Student: The target is the C6 finger domain protein from leotiomyceta, perhaps only one domain of it. Target sequence: MINVNRSLFKLAFTNPCLMHASLAVALTYDRYLNTSSSSPRSLEECYHWSQSTALFNKKLREPVKTQDKDPIWGTAAALAVLTFSSPDAYRPEDSWPLKTGDDHLDWVSMISGKMSLWNMVDPLRNDSLFRVMAVTIAQMQAPLPDVGVEGIPEALASICQLNQTSTSESPYFYAAHAVSQILYLPDSEVTTGQTQLFTHRIEGPFKELLLSRDPVALLLLYIWYRKAGRSIWWVELRARVECPAICLYLQRYHADDVAVHALLQSDITIR
The binder is a nanobody, numbered sequentially along the chain shown. Starting sequence: QVQLQESGGGLVQPGGSLRLSCAASGTNFRYSTLGWYRQAPGKERELVASIPRSGHRNYAESVEGRFTISRDNVKNTLYLQMNSLKPEDTAMYYCRDFSSGSWGQGTQVTVSS

A model of the two together, with the target as the first chain:
Amino acid sequence: MINVNRSLFKLAFTNPCLMHASLAVALTYDRYLNTSSSSPRSLEECYHWSQSTALFNKKLREPVKTQDKDPIWGTAAALAVLTFSSPDAYRPEDSWPLKTGDDHLDWVSMISGKMSLWNMVDPLRNDSLFRVMAVTIAQMQAPLPDVGVEGIPEALASICQLNQTSTSESPYFYAAHAVSQILYLPDSEVTTGQTQLFTHRIEGPFKELLLSRDPVALLLLYIWYRKAGRSIWWVELRARVECPAICLYLQRYHADDVAVHALLQSDITIR
Amino acid sequence: QVQLQESGGGLVQPGGSLRLSCAASGTNFRYSTLGWYRQAPGKERELVASIPRSGHRNYAESVEGRFTISRDNVKNTLYLQMNSLKPEDTAMYYCRDFSSGSWGQGTQVTVSS
């Protein structure tokens, strides 16, 4: 990976959109290392993020040349990290799902936008700097079951109303399976690709459940945050705020929901 | 199979009120999260209000204070009381069972002077 990082660094020096995105991510990671609580982005982080977005959008309005494919993909991936690591508040009390409105979960749209570039740039093409990520991509795109509940903890399948005949017609189906793939792994064995199996499968009906503050969907996201956030630094930045916010929401507005609280307190949410 | 049927739409003057109903069948209604969406011509559908099984109500900012969502788990019926209606509220209103992913056919609400 040292040779890939060196090549990526050289590529950034000739591609301003990638340079700004890389600097924003590096500053975000530095802030992550130096704080244990949510804190605002610095003006320098915001500057680089804004510049990267503007330059990236300009580049996408032009025909994409072969030499632009790696910078475009690298920038899109970095912008997805920046969006995901930017919770809508710094205190749980001010955060979605406690905060009202319907303009939340912008990271879902960012991931969809990143993946829509796949066919244009082909990150696994033979001359791509990103070929070394083939294992990560395979994990992110791993097939989930077509039917049934094998691999899902019984209590989780039950609260999602999933059984042996359930399919993707249930809005909980893919989310429940994707979360269950990492639950029993040691934290040291949870990879970025495995965590992305969840985030790359929740567009559509499950996102609608989250926006509606459905307690079962919130619980699935909470369980995923608690697991993935221990292994993936940019997930932890959002989880620091949204996990307590989800917990407060469920305690405040669903206090009498025995099944939800049993799972919230259970060994499935192992720390 | 889940069936959702809306009613109660119509033409109303600004400042007026309407009450929408959504009758549900074939669903596990009391355990479902339910809500209302609306779609104005040429616009995307937007969430108006939702009510999970606990009964805790959630609203879009544009309707908070004016609209009230409620549910009757005995009659399997979802309601939307719309007060202080504005021309911007003109849209097709859809009932949604989030837990099954089902939609109603919609009921038209028109607010014009």
Which parts of the two meet?

Tutor: The target offers mostly helical residues, including Y172, E208, L209, S212, Y249 and Y253, plus loop residues such as Q161, P171, R213, D214, H254 and D257. From the binder, CDR1 brings N28, which H-bonds to the target's Q161, and T33, which H-bonds to D214. In CDR2, S50 H-bonds to the backbone of S212, R53 forms a salt bridge with D257, S54 H-bonds to H254 and to the backbone of Y253, and H56 packs against Y249 and Y253. In CDR3, R96 pairs with E208, while F98 rests on E208, L209 and S212. The structures are computed, and the changes in binding are likewise a model's predictions, not observations.

Student: The first trial is T33K/S50L, in CDR1 and CDR2. How does it compare with the parent sequence?

Tutor: It is far less likely to bind, by the model, so the parent sequence stays. T33 and S50 are small polar residues touching the target's D214 and S212. The variant has no reliably predicted placement, so its new contacts can't be read. One likely factor is that L50 has no polar side chain to replace S50's H-bond to the S212 backbone, though K33 could share the blame.

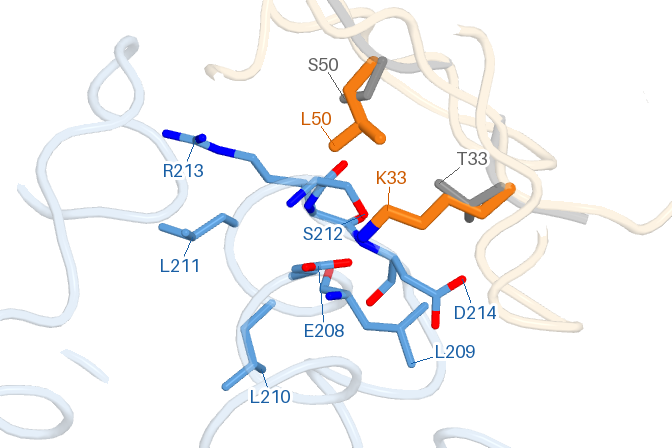
T33K/S50L laid onto the earlier design's pose, near the target's E208, L209, L210, L211, S212, R213 and D214, with the old side chains gray, the new ones orange and the target's residues blue. The close-ups each come from a single predicted structure, whose polar contacts are dashed; the description keeps to bonds found in a majority of the models.

Student: Next comes Y31H/Y59R. Y31 is in CDR1 and Y59 at the end of CDR2. What happens?

Tutor: The double mutant is much inferior by the score, and the parent sequence is kept. In the parent, Y31 only grazes the target's Q161, and Y59 only grazes G101. The model finds no dependable pose for H31 and R59. Such slight contacts don't explain so large a drop.

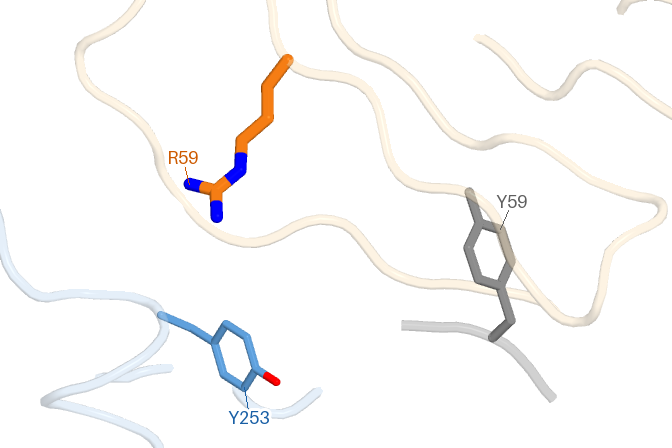
Y59R laid onto the earlier design's pose, near the target's Y253.

Student: What about N28V/S54G, which trims polar groups from CDR1 and CDR2?

Tutor: By the score this trial is plainly inferior, so neither mutation is carried forward. N28's H-bond to the target's Q161 goes, and V28 finds no steady partner. S54 loses its H-bonds to H254 and the Y253 backbone, leaving G54 with only faint contact there. N58 gains an H-bond to the S212 backbone, evidently too little to compensate. The probable reason is lost polar contact, since neither valine nor glycine has a side chain that can H-bond.

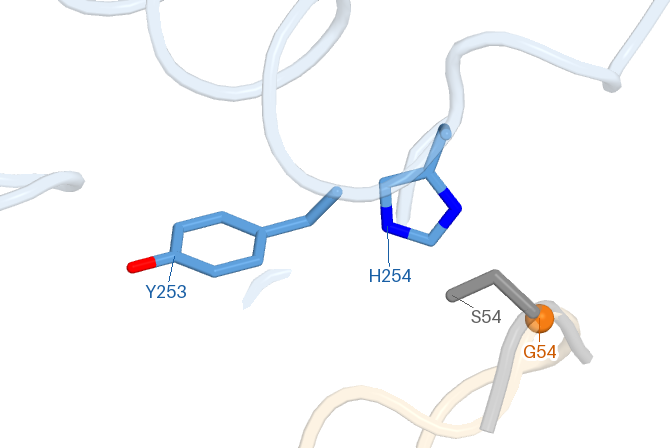
S54G near the target's Y253 and H254.

Student: S54T/N58H keeps a hydroxyl at 54 and puts a ring at 58. Does that work?

Tutor: No: it is far less likely to bind, by the model, and the parent sequence remains. N58 had packed on the target's R213 and H-bonded to Y249, while S54 served H254 and Y253. No trustworthy pose emerges for the variant. Both new side chains are bulkier, which may be hard to fit, but the two effects can't be separated.

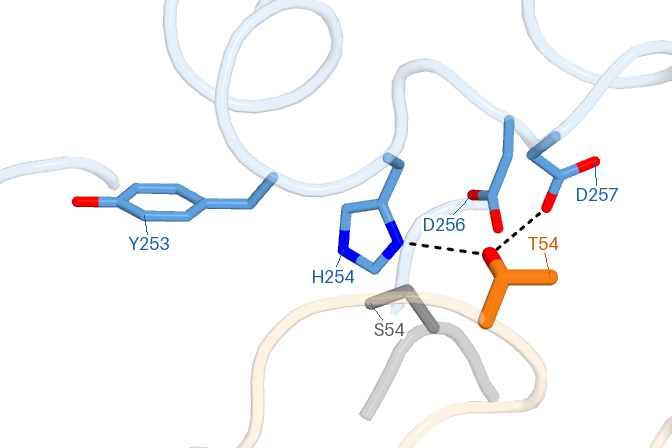
S54T near the target's Y253, H254, D256 and D257.

Student: Now Y31D/S99R, which puts a charge in CDR1 and another in CDR3?

Tutor: The score makes it much inferior, so the parent sequence is unchanged. Y31 merely brushes Q161, and S99 lightly touches the target's P171, Y172, L209 and D214. With D31 and R99, the predicted placement is no longer reliable. Perhaps the long, charged R99 suits those largely nonpolar neighbors poorly, although D31 may contribute.

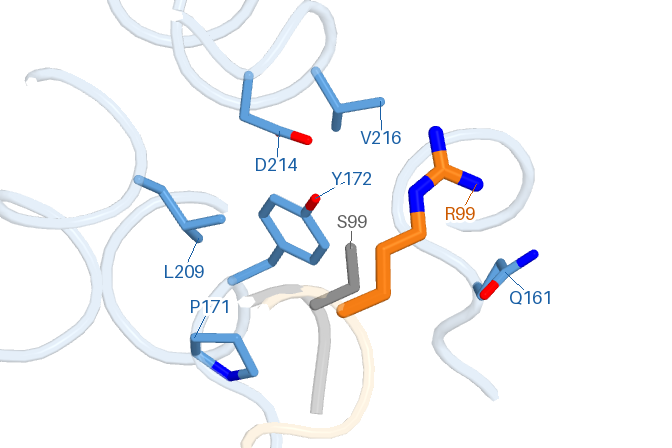
S99R near the target's Q161, P171, Y172, L209, D214 and V216.

Student: R53K/S99L keeps the positive charge at 53 and makes 99 greasy. How does it fare?

Tutor: It is less likely to bind, by the model, a plain loss but not among the largest, and the parent sequence stands. R53 had formed a salt bridge with the target's D257. K53 could in principle do the same, yet the variant's pose is too uncertain to show whether it does. Nor can we tell whether K53 or the bulky L99 does the harm.

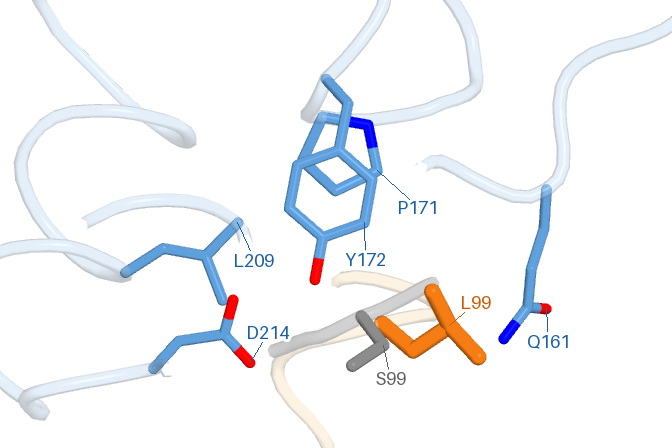
S99L near the target's Q161, P171, Y172, L209 and D214.

Student: Then Y31L/S54D: a smaller nonpolar residue in CDR1 and an acid in CDR2?

Tutor: This double mutant is far superior by the score, and it becomes the parent sequence. L31 packs on the target's Q161, which Y31 barely reached. D54 keeps the H-bond and packing with H254 but gives up the one to the Y253 backbone. P52 also starts packing on P215. A negative charge at 54 may suit H254, if that histidine carries a positive charge, but the gain belongs to the pair.

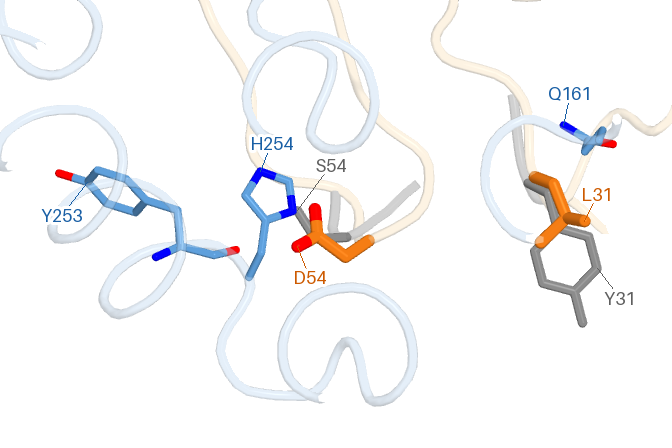
Y31L and S54D near the target's Q161, Y253 and H254.

Student: On that new parent, consider N28G/H56Y. Can tyrosine replace histidine against the target's tyrosines?

Tutor: Apparently not in this pairing: the variant is far less likely to bind, by the model, and is dropped. N28 had H-bonded to Q161, and H56 had packed on Y249 and Y253. G28 has no side chain to reach Q161, and Y56 is larger than H56; either might hurt. Without a confident pose, the contacts can't say which.

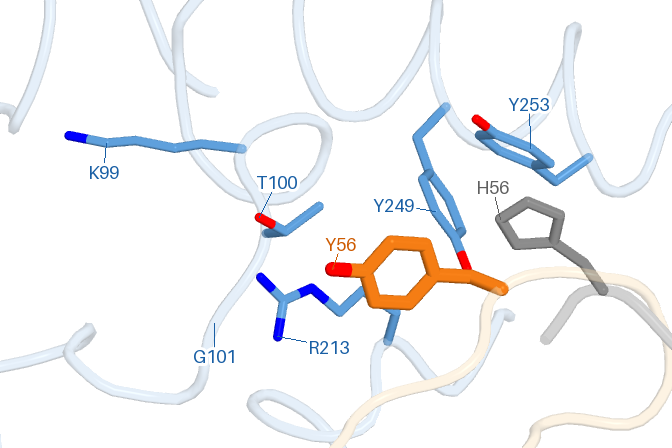
H56Y near the target's K99, T100, G101, R213, Y249 and Y253.

Student: R53M/R96Q removes two positive charges. What follows?

Tutor: A much inferior variant, by the score, so the parent sequence holds. R53 had paired with the target's D257 and R96 with E208. M53 and Q96 are uncharged, so neither salt bridge can form, which is the likely reason for the loss. The model can't place this variant with confidence either.

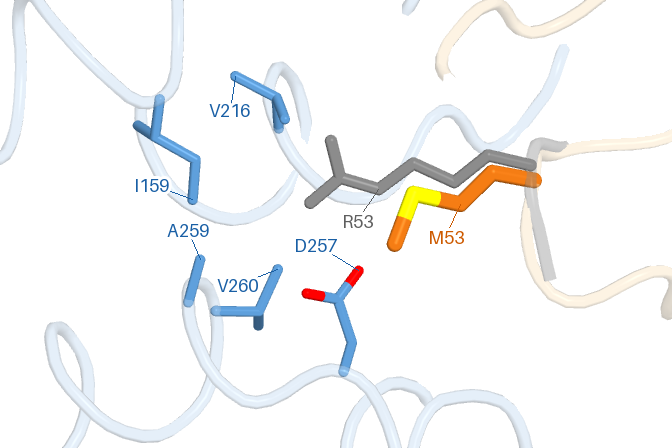
R53M laid onto the earlier design's pose, near the target's I159, V216, D257, A259 and V260.

Student: D54Y/S100F adds two aromatic rings, one in CDR2 and one in CDR3. Better?

Tutor: Far less likely to bind, by the model; the parent sequence survives. D54 had H-bonded to the target's H254 and packed on it, whereas S100 only skimmed E169 and P171. The variant lacks a dependable pose. Y54 is bulkier and gives up the acid's charge, a plausible cause, but F100 changes at the same time.

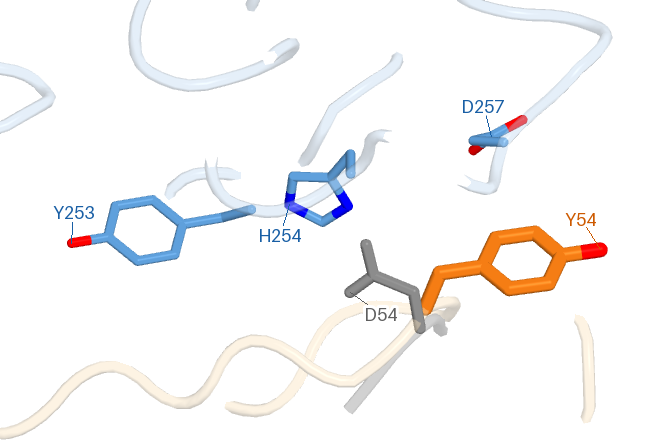
D54Y near the target's Y253, H254 and D257.

Student: D54S/S99N puts serine back at 54 and lengthens 99. Does the old contact return?

Tutor: It does, yet the variant is much inferior by the score and isn't adopted. S54 recovers its H-bond to the Y253 backbone and keeps those contacts with H254, while N99 keeps the H-bond that S99 makes to the target's Y172. On contacts alone this should look fine, so they don't explain the drop. Losing the negative charge at 54 may matter, though N99 could also be at fault.

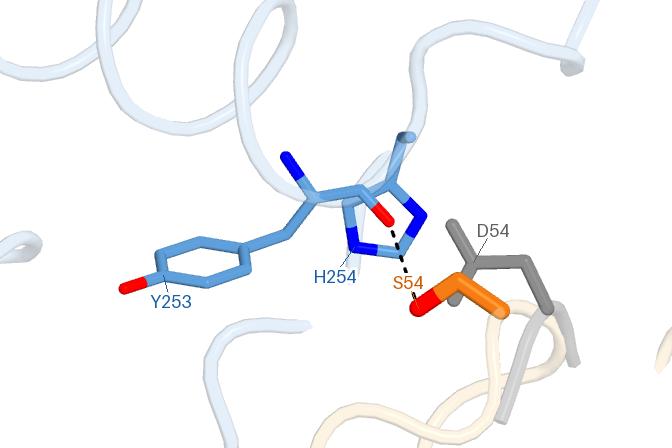
D54S near the target's Y253 and H254.

Student: What of S99V/G101S, both in CDR3?

Tutor: By the model this one is more likely to bind, a clear gain, and it becomes the parent sequence. V99 swaps S99's H-bond to Y172 for packing on that same residue. S101 still touches the target only lightly, at P171 and now P205. H56 shifts its packing from Y249 to H254. A small nonpolar side chain plausibly suits the ring of Y172, but S101 was never tested apart from it.

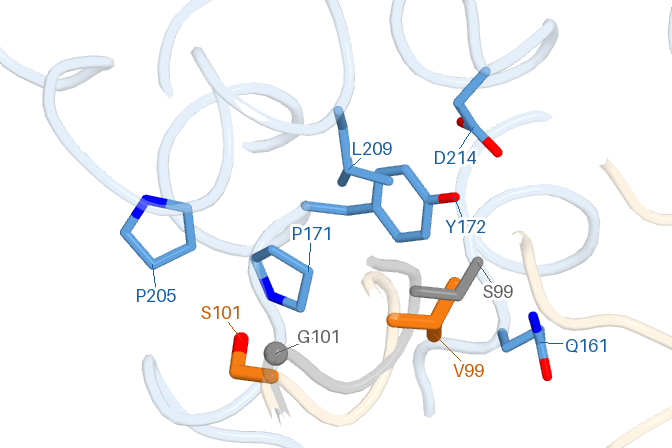
S99V and G101S near the target's Q161, P171, Y172, P205, L209 and D214.

Student: L31P/P52T moves a proline out of CDR2 and puts one into CDR1. What is the effect?

Tutor: It is far inferior by the score, so the parent sequence stays. Locally, little changes: P31 still packs on the target's Q161, and T52 on P215 and H254. The loss appears at S50, which gives up both its H-bond to the S212 backbone and its packing there. H56 regains Y249, with an H-bond, but leaves H254. Losing the S50 anchor may be part of the reason.

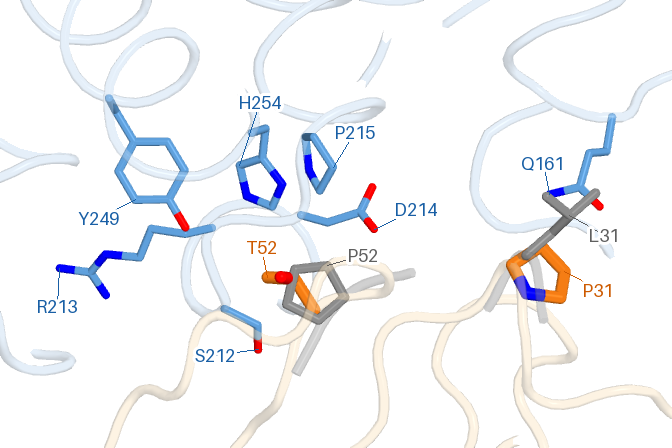
L31P and P52T near the target's Q161, S212, R213, D214, P215, Y249 and H254.

Student: S32N/G55S gives two quiet positions polar side chains. Do they help?

Tutor: They make essentially no difference: the variant is about as likely to bind, by the model, and the parent sequence is retained. N32 gains an H-bond to Q161, and S55 gains one to the Y253 backbone. Meanwhile L31 stops packing on Q161, and S50 trades its backbone H-bond and packing at S212 for a different H-bond to that residue. The gains and losses may simply offset each other.

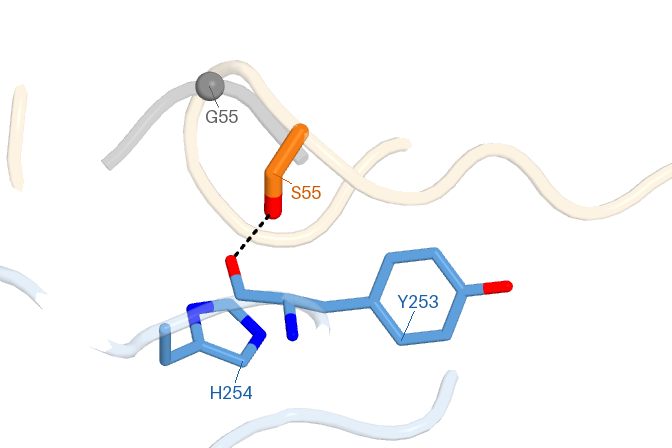
G55S near the target's Y253 and H254.

Student: And S100T/S101Q, at the tip of CDR3?

Tutor: It is neither superior nor inferior by the score, to any meaningful degree, so the parent sequence is kept. T100, like S100, has no steady contact. Q101 H-bonds to the backbone of the target's E169 and packs on P205, and Y37 gains an H-bond to E208. Extra contacts needn't bring a predicted gain, and nothing here shows why these don't.

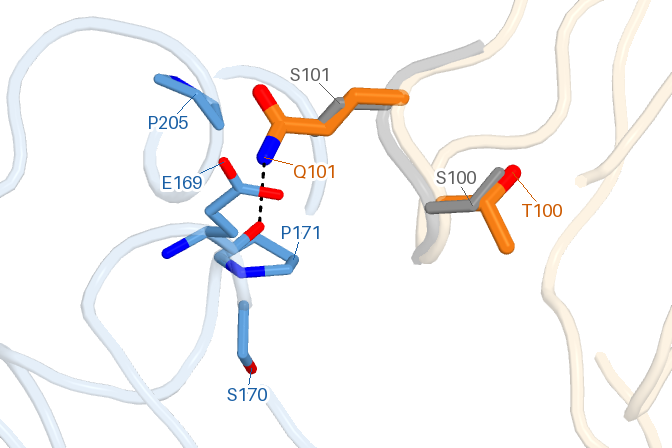
S100T and S101Q near the target's E169, S170, P171 and P205.

Student: So which design ends up best?

Tutor: The parent sequence carrying Y31L/S54D/S99V/G101S, which by the model is far more likely to bind than the starting one. Final sequence: QVQLQESGGGLVQPGGSLRLSCAASGTNFRLSTLGWYRQAPGKERELVASIPRDGHRNYAESVEGRFTISRDNVKNTLYLQMNSLKPEDTAMYYCRDFVSSSWGQGTQVTVSS

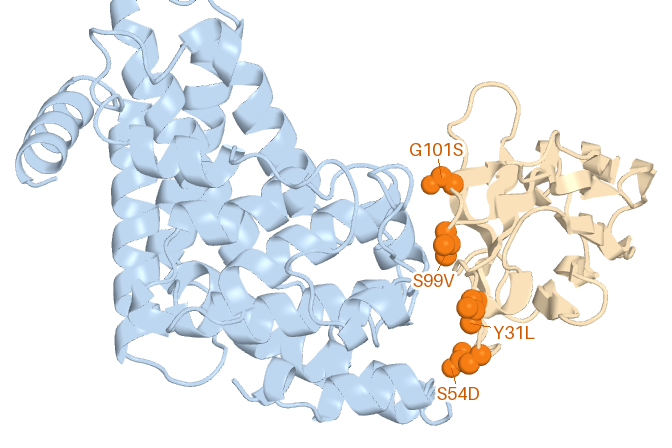
The whole final complex, with the target pale blue, the binder pale orange and the side chains that differ from the start shown as orange spheres.

Student: What does this target want from a binder?

Tutor: The predictions favor positive charges at R53 and R96, facing the target's acidic D257 and E208; removing both together costs a lot, and even R53K sits in a losing pair. They favor small polar residues at T33 and S50, against D214 and S212, and N58 beside R213 and Y249. At 54, aspartate facing H254 does best, while glycine, threonine, tyrosine and a return to serine all appear in losing pairs. At 31, leucine against Q161 appears in the winning pair, whereas histidine, aspartate and proline appear in losing ones. At 99, valine against Y172 looks favorable, while arginine, leucine and asparagine don't, each with a partner mutation that may share the blame. H56 and P52 are best left alone, on similarly mixed evidence. Avoid bulk or charge where a small side chain already fits, and don't judge a mutation by its count of contacts. Whether any of these designs really binds is unknown.